An arginine flanked by a leucine and an aspartate sits in a helical stretch of our target, a SpoVT-AbrB domain-containing protein from Halobacteriaceae. Further along the chain comes a helix rich in alanine. The binder is a nanobody, and each round tries one or more swaps on the working design, the best version so far. All the structures and binding outcomes here come from a model, and none has been measured.

The target: MQQLTVRGSSGMVTIPKDHLRRDGVIDDDFPDDFSQSVVVDRLARGEYLVRLVDDGEVPDLRDSDAVQQAAAQLVFEEDYRGRATAD

The starting nanobody: QVQLVESGGGLVQAGGSLTLSCVASGRTDDILLMGWFRQAPGKEREFVAAIFWSNGRTNYADSVKGRFTISRDDAKNTVYLQMNSLKPEETAVYYCAALVLTSESGDLTFDIYWGQGTQVTVSS

The two are predicted to dock like this:
Amino acid sequence: MQQLTVRGSSGMVTIPKDHLRRDGVIDDDFPDDFSQSVVVDRLARGEYLVRLVDDGEVPDLRDSDAVQQAAAQLVFEEDYRGRATAD
Amino acid sequence: QVQLVESGGGLVQAGGSLTLSCVASGRTDDILLMGWFRQAPGKEREFVAAIFWSNGRTNYADSVKGRFTISRDDAKNTVYLQMNSLKPEETAVYYCAALVLTSESGDLTFDIYWGQGTQVTVSS
């Protein structure tokens, strides 16, 4: 667990170094010239998606595995089907 | 807005086959997936099958796996449900659905659109 920190007019969170190693973003530690582009999308109240992307690329959110998993939960869960029937 | 029009419903004997179609129109650029639900009299609407629009990945309810096949025609914004080896308990109104992912006011929103439904009746 971590706290959201403040930087200027923005909030900041940490991506653990171990996760970056597991994903192959870094080997052991950050190189001196480290640079990594990210895209942040707000999926819902208090829920954000952070994607590591190549420079200048903004991949379609509909192709994201995380978004497709969320959509599958919405379609397959009994709560969503019950809510849609109440319409 | 997305409009969905189902077709292909009807009366079929048990063990028979039927193909449902659903044409999407309107603002279809944001469709994430399309699929089919069904509702028998006195029962809750239940999921049948879905297909993701960008990559064609499919999902099926356990009760229809191996007998039903969902497919799409990208050029026509159409999804199909091939139903084989139909059983009397599969008598229901079948609804086409489209799940749309939009970005409005800085928020991502999932919206679901429904067709009017098409009756499928499987006789003994």
């Amino acid at each position: 667990m971590q706290q959201l920190t403040v930087r200027g007019s923005s909030g900041m969170v940490t991506i653990p170094k171990d996760h970056l190693r597991r994903d192959g973003v870094i080997d052991d530690d950050f190189p001196d010239d480290f640079s990594q582009s990210v895209v942040v999308d707000r999926l819902a109240r208090g829920e954000y998606l952070v994607r590591l992307v190549d420079d200048g690329e903004v991949p379609d959110l509909r192709d994201s595995d995380a978004v497709q998993q969320a959509a599958a939960q919405l379609v397959f869960e009994e709560d969503y089907r019950g809510r849609a029937t109440a319409d | 807005q997305v409009q969905l029009v189902e077709s292909g419903g009807g009366l079929v004997q048990a063990g028979g086959s039927l193909t449902l179609s659903c044409v999407a129109s309107g603002r279809t650029d944001d469709i994430l997936l399309m699929g089919w639900f069904r509702q028998a009299p006195g029962k809750e609407r239940e999921f049948v099958a879905a297909i993701f629009w960008s990559n064609g990945r499919t999902n099926y309810a356990d009760s229809v796996k191996g007998r039903f096949t969902i497919s799409r025609d990208d050029a026509k914004n159409t999804v199909y449900l091939q139903m084989n080896s139909l059983k009397p308990e599969e008598t229901a109104v079948y609804y086409c659905a489209a799940l749309v992912l939009t970005s409005e006011s800085g928020d991502l929103t999932f919206d679901i659109y429904w067709g009017q439904g098409t009756q499928v009746t499987v006789s003994s």

Residues are numbered straight along each chain, without an antibody numbering scheme. The model cannot place this starting nanobody reliably, so we begin with no contacts to go on.

Is Ser54Tyr + Asn55Ile + Arg57Met, which replaces polar CDR2 residues with greasier ones, predicted to improve binding, or is it a liability? It's a liability. The placement stays uncertain, so no contact explains the drop.

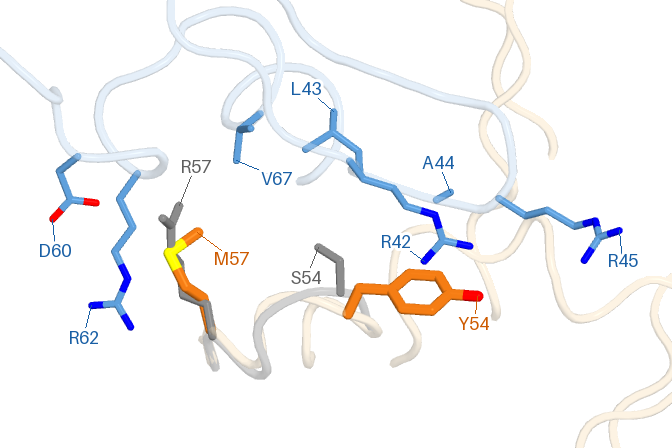
Ser54Tyr and Arg57Met near the target's Arg42, Leu43 and Arg62, with the old binder laid onto the new pose; old side chains are gray, new ones orange and target residues blue. These views use one predicted model apiece and draw its polar contacts as dashes; the discussion ignores those that don't recur across predictions.

In CDR3, also without known partners, how would you categorise Leu99Met + Leu101Gln + Asp107Trp: affinity-enhancing, reducing or neutral? Affinity-reducing, the model says. Giving up two leucines and a negative charge yields no dependable pose, and the three effects cannot be separated.

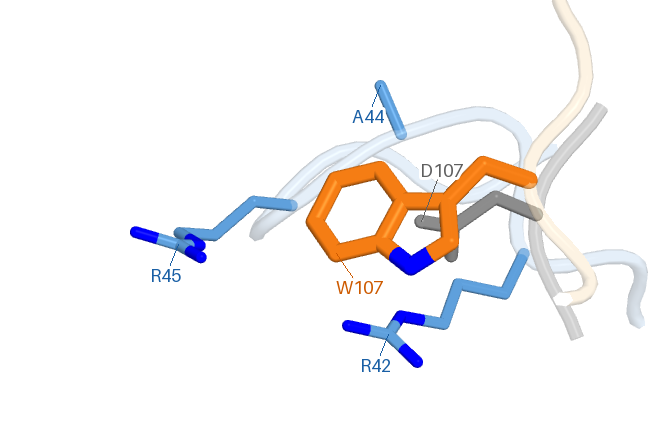
Asp107Trp with the target's Arg42, Ala44 and Arg45.

Asp29Glu lengthens an acidic CDR1 side chain and keeps its charge. Does this variant retain less predicted affinity than the working design? No, it retains about the same. Its position on the target is still unresolved, and the swap is left behind.

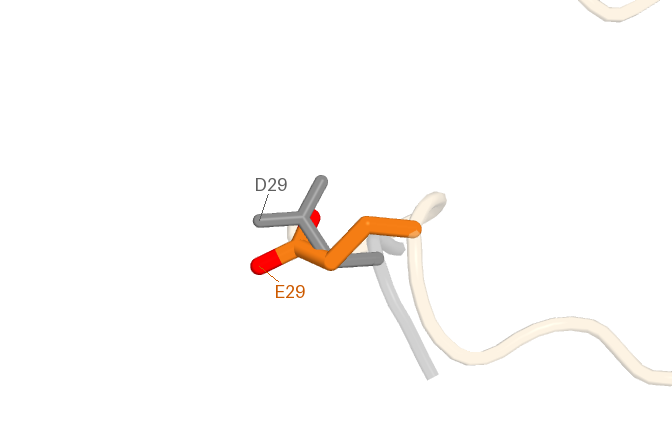
Asp29Glu, with no target residue close enough to draw.

Does Phe52Asn, trading a CDR2 aromatic ring with no established partner for a small amide, represent an improvement? No, a predicted regression. Neither version docks convincingly, though the loss suggests that the ring contributes something asparagine cannot.

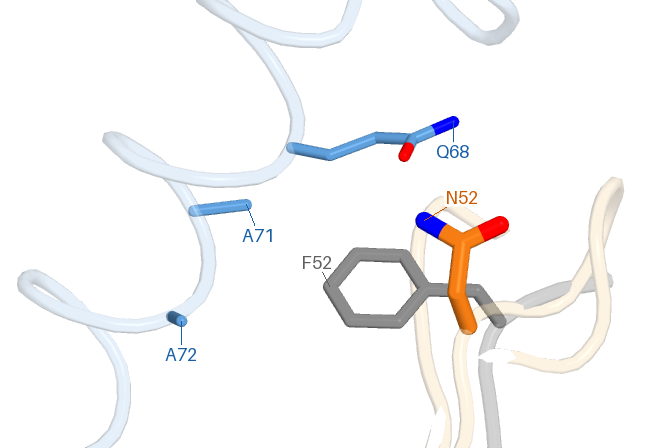
Phe52Asn with the target's Gln68, Ala71 and Ala72.

True or false: Leu101Val, which shortens a CDR3 side chain whose contacts are so far unknown, would boost predicted affinity? True, and by a large margin. A credible pose appears, with the binder's Val101 resting against the target's Arg62 and Val67. Valine is still hydrophobic but is smaller and branches next to the backbone, which may let the loop settle where leucine would not. This becomes the working design.

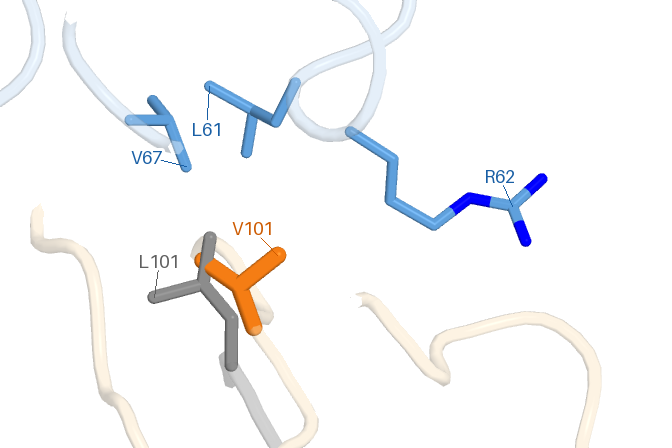
Leu101Val with the target's Leu61, Arg62 and Val67.

Now there are contacts to read. In CDR1, Leu32 lies against the target's Arg62 and Ala71. In CDR2, Ser54 hydrogen-bonds to the target's Asp63, Gln68 and Arg62 backbone. In CDR3, Leu108 nestles against the target's Asp41, Arg42, Leu43 and Leu61, pairing backbones with Arg42. Is Leu32Val + Ser54Ala + Leu108Ile predicted to be an improvement?

Yes, an improvement, and all three swaps are kept. Val32 and Ile108 hold their predecessors' contacts, while Ala54 gives up the hydrogen bonds and only grazes those partners. Elsewhere, the binder's Leu33 and Phe52 meet the target's Ala71 and Ala72 respectively, and its Ser103 hydrogen-bonds to the target's Asp41. A snugger overall fit may outweigh the lost bonds, but no single swap can take the credit.

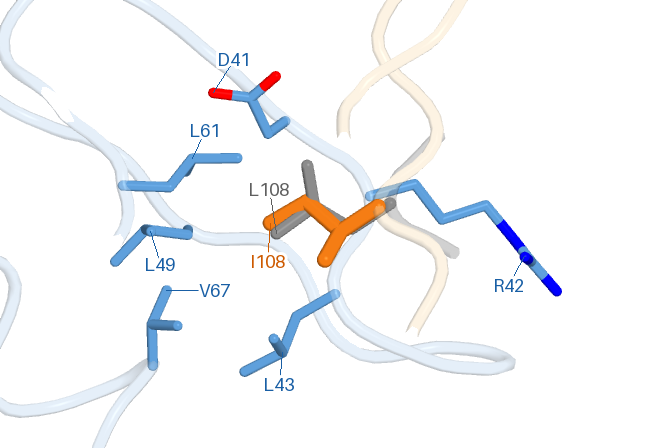
Leu108Ile with the target's Asp41, Arg42, Leu43, Leu49, Leu61 and Val67.

Asp111, in CDR3, has no lasting contact with the target. Does Asp111Thr help predicted binding, or hurt it? Neither; it's neutral, and is not kept. The threonine brushes the target's Thr85, while the binder's Val32 loses touch with the target's Ala71. The charge here seems to matter little.

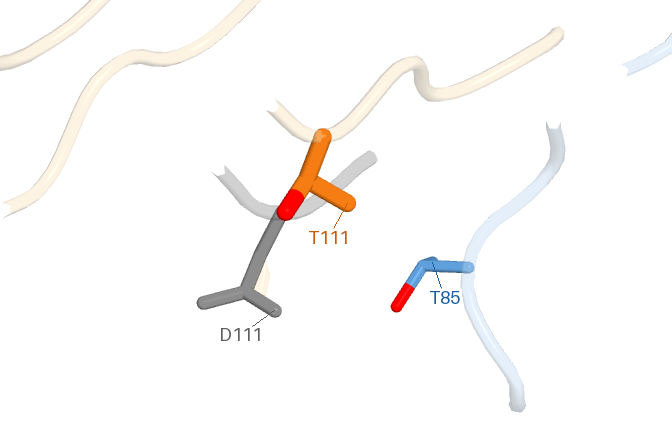
Asp111Thr with the target's Thr85.

The binder's Asp29 hydrogen-bonds through its backbone to the target's Arg62, which Asp30 just skims, and Glu104 in CDR3 has no steady partner. Is Asp29Ser + Asp30Asn + Glu104Arg affinity-enhancing, reducing or neutral? Neutral in the model, so the working design stands. The new residues behave like the old, probably because a backbone bond needs no acidic side chain. The binder's Val101 picks up contact with the target's Arg62, and its Ile112 with the target's Tyr80, to no net benefit.

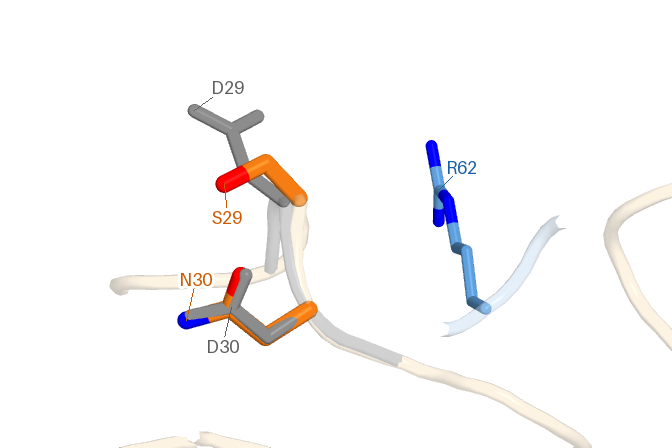
Asp29Ser and Asp30Asn with the target's Arg62, the old binder laid onto the new pose.

Neither Val100 nor Ile112 in CDR3 steadily touches the target in the working design. Does Val100Asn + Ile112Leu leave less predicted affinity? No, it holds more, and both swaps carry forward. The new residues make no steady contact either, so the interface doesn't explain the gain. An effect on the loop's shape is one possibility.

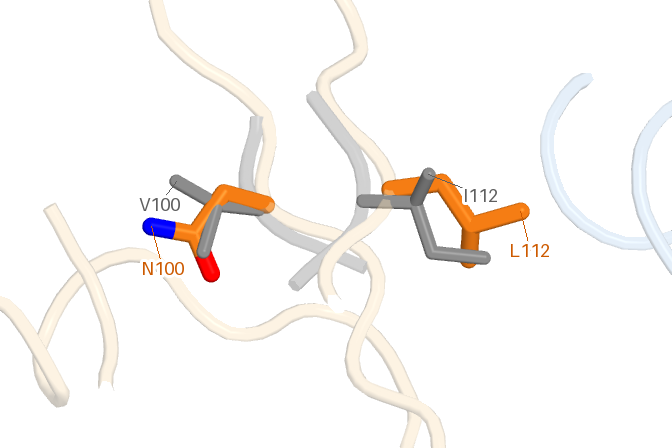
Val100Asn and Ile112Leu, with no target residue close enough to draw.

Asp29Ser + Asp30Asn + Thr109Ile revisits the CDR1 pair beside the target's Arg62 and adds a CDR3 position with no regular partner. Is it an improvement? No; predicted binding is neither better nor worse, and nothing is adopted. The CDR1 contacts persist, Ile109 grazes the target's Arg83, and the binder's Leu99 reaches the target's Tyr80. These peripheral touches apparently add little.

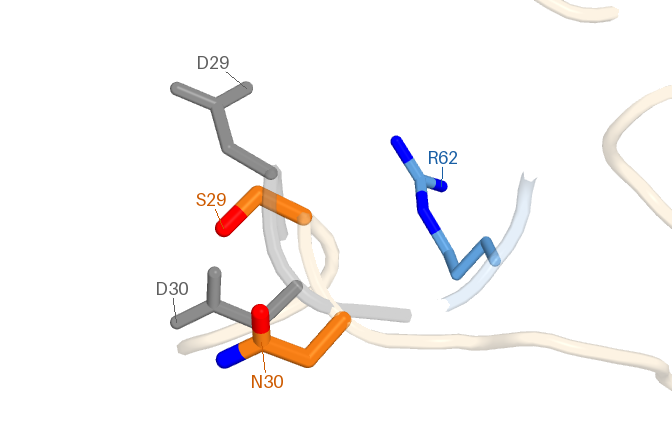
Asp29Ser and Asp30Asn with the target's Arg62.

The binder's Arg57 lightly touches the target's Gln68, its Ser103 hydrogen-bonds to the target's Asp41, and its Asp107 forms a salt bridge with the target's Arg42. True or false: Arg57Lys + Ser103Pro + Asp107Ile would raise predicted affinity? False; it falls sharply, and the model can no longer place the binder reliably. Proline lacks serine's hydroxyl and constrains the backbone, while isoleucine cannot pair with a charge. Losing these polar links to the target's strand is the likely cause, though the swaps are not tested separately.

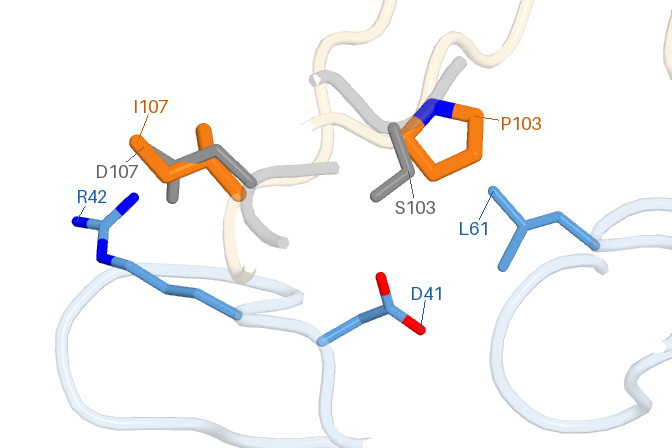
Asp107Ile and Ser103Pro with the target's Asp41, Arg42 and Leu61, the variant laid onto the earlier design's pose.

In CDR1, the backbone of Ile31 hydrogen-bonds to the target's Arg62, and in CDR2, Asn59 leans on the target's Phe76. Would you expect Ile31Glu + Asn59Tyr to beat the working design? The prediction is roughly equal, so it is set aside. Tyr59 keeps its neighbour and adds packing and a hydrogen bond with the target's Arg83. The binder's Trp53 now meets the target's Arg62, but Glu31 hardly reaches that arginine. Gains and losses may cancel.

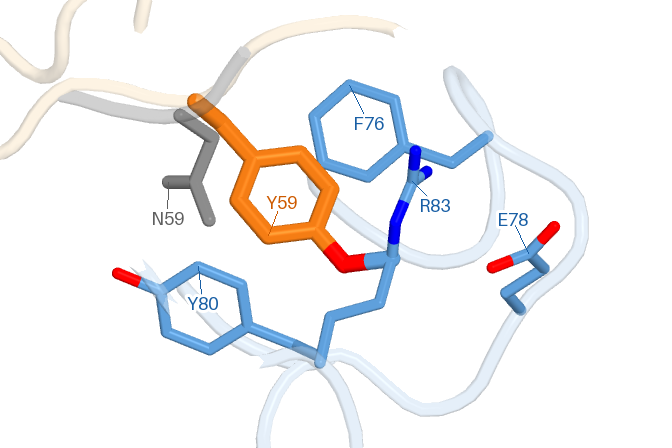
Asn59Tyr with the target's Phe76, Glu78, Tyr80 and Arg83.

What about Asp29Ser alone, at the CDR1 position whose backbone bonds to the target's Arg62: predicted asset or liability? Neither, and it is not kept. Serine makes the same bond, supporting the idea that the main chain does the work here.

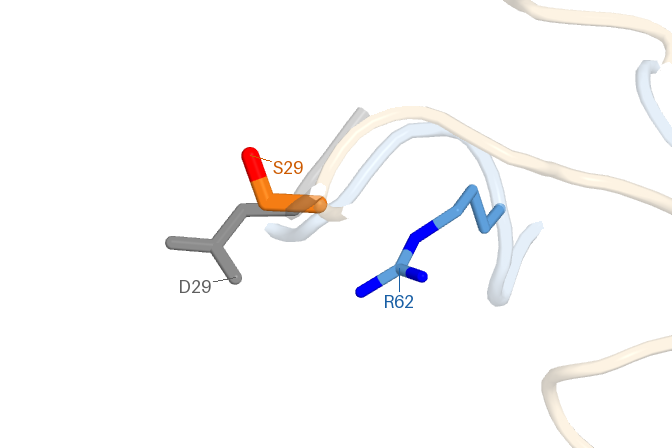
Asp29Ser with the target's Arg62.

And where does Asp30Asn fall, taking the charge off a binder residue that only skims the target's Arg62? It is computed to be affinity-neutral, and the aspartate stays. Asparagine makes the same faint contact, so being near an arginine does not seem enough to make an acid useful.

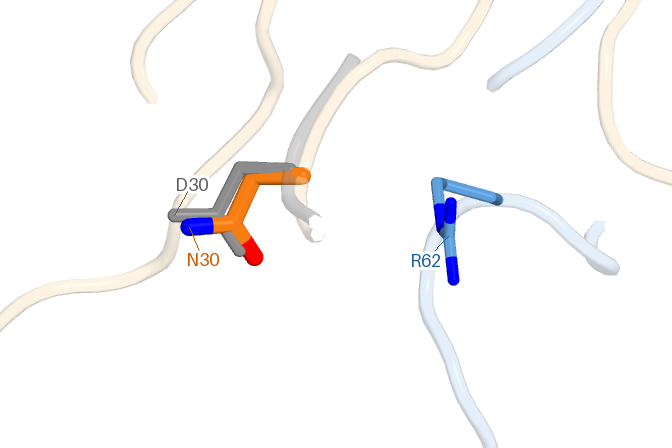
Asp30Asn with the target's Arg62.

In CDR3, Ile108 lies along the target's Asp41 to Leu43 and against Leu61, pairing backbones with Arg42. Phe110 sits among the target's Leu43, Val67, Ala70, Ala71 and Leu74. Does Ile108Phe + Phe110Asn retain less predicted affinity? Yes, far less, and the pose becomes unreliable. A ring at 108 may crowd the backbone pairing, while asparagine at 110 would put a small polar group in a greasy hollow. Either could be responsible.

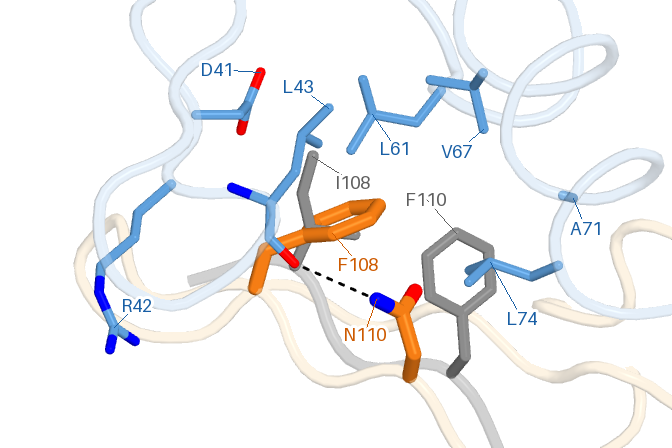
Ile108Phe and Phe110Asn with the target's Arg42, Leu43, Leu61, Val67, Ala71 and Leu74.

Asp111 still has no steady partner, but its neighbour in the binder is now Leu112. Does Asp111Thr represent an improvement in this setting? No; predicted binding is about the same, and the swap is dropped. Thr111 finds no lasting contact, and although Leu112 reaches the target's Ala84, that touch seems to count for little.

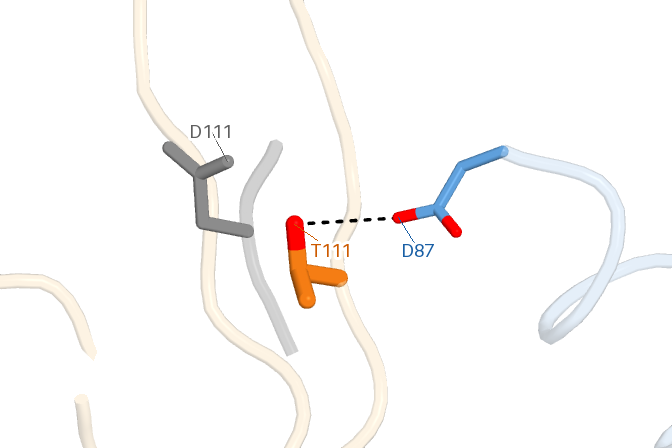
Asp111Thr with the target's Asp87.

In CDR2, Phe52 rests on the target's Gln68 and Phe76, and Asn55 hydrogen-bonds to the same glutamine. True or false: Phe52Lys + Asn55His would boost predicted affinity? False; it drops steeply, and no trustworthy pose remains. Lysine replaces a flat hydrophobic face with a flexible, charged chain, and histidine may not reproduce the amide's bond. The earlier loss with Phe52Asn makes the missing ring a plausible culprit, without clearing His55.

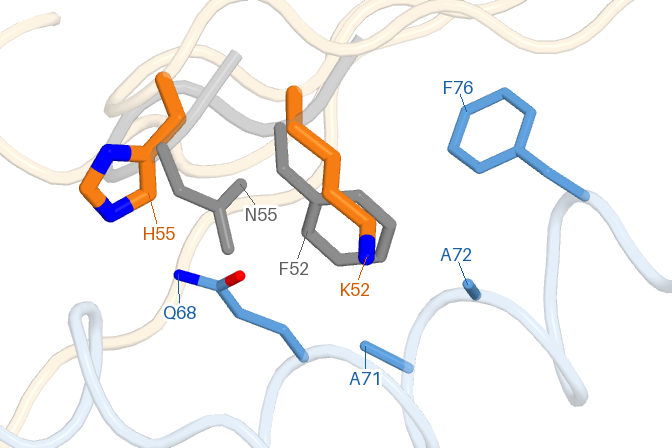
Phe52Lys and Asn55His with the target's Gln68, Ala71, Ala72 and Phe76.

The binder's Ile31 offers its backbone to the target's Arg62, and its Phe110 fills the hollow between the target's Leu43 and the alanine-rich helix. Is Ile31Leu + Phe110Leu, which keeps both positions hydrophobic, predicted to be an improvement? No, a long step backward, with the placement lost. Position 31 accepted glutamate in an earlier pair, so suspicion falls on 110, where leucine may be too small or the wrong shape. That remains an inference, since Phe110 is never swapped alone.

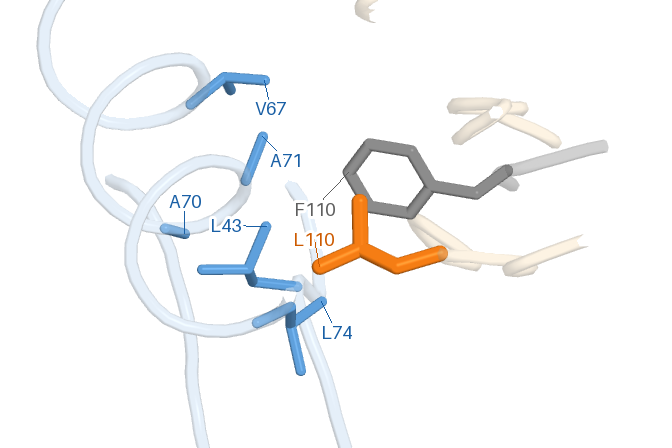
Phe110Leu with the target's Leu43, Val67, Ala70, Ala71 and Leu74.

The best design overall is the one from round nine, carrying Leu32Val + Ser54Ala + Val100Asn + Leu101Val + Leu108Ile + Ile112Leu. It is predicted to bind far better than the start, with moderate confidence in its interface.

Its sequence: QVQLVESGGGLVQAGGSLTLSCVASGRTDDIVLMGWFRQAPGKEREFVAAIFWANGRTNYADSVKGRFTISRDDAKNTVYLQMNSLKPEETAVYYCAALNVTSESGDITFDLYWGQGTQVTVSS

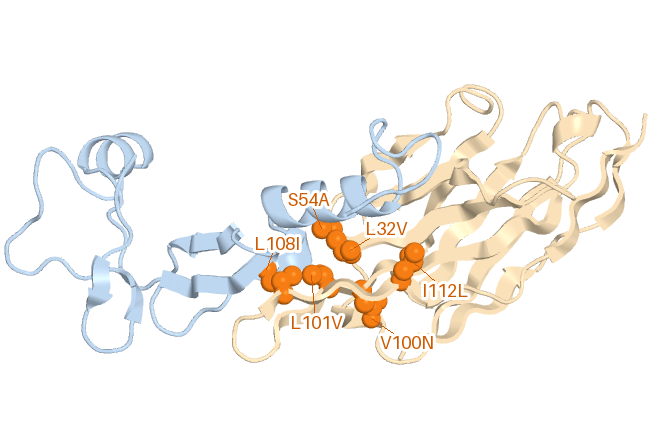
The whole final complex, with the target pale blue, the binder pale orange and side chains that differ from the start shown as orange spheres.

So what does this target want? The predictions favor a well-fitted hydrophobic core from CDR3: a compact valine at 101 against the target's Leu61 and Val67, an aliphatic residue such as isoleucine at 108, and phenylalanine at 110 between the target's Leu43 and its helix. Beside that core, they favor polar links to the target's strand. The binder's Gly106 and Ile108 pair backbones with the target's Arg42, its Asp107 supplies the salt bridge, and its Ser103 bonds to the target's Asp41.

Along the helix, the modelled interface uses the binder's Val32, Leu33 and Leu99 to cover the target's Ala71. The binder's Leu33 and framework residues Phe37 and Phe47 meet the target's Val75, while its Phe47, Ala50, Phe52 and Asn59 surround the target's Phe76. The predictions favor keeping the ring at 52 and the amide at 55, both of which engage the target's Gln68. CDR1 hydrogen-bonds to the target's Arg62 through its backbone, leaving some freedom in those side chains.

The changes to avoid, on these predictions, are losing the rings at binder positions 52 and 110 and, less certainly, adding bulk at 108 or stripping the polar groups from 103 and 107. Removing the charges at 29, 30 and 111, or adding touches near the target's tail, brings no predicted gain.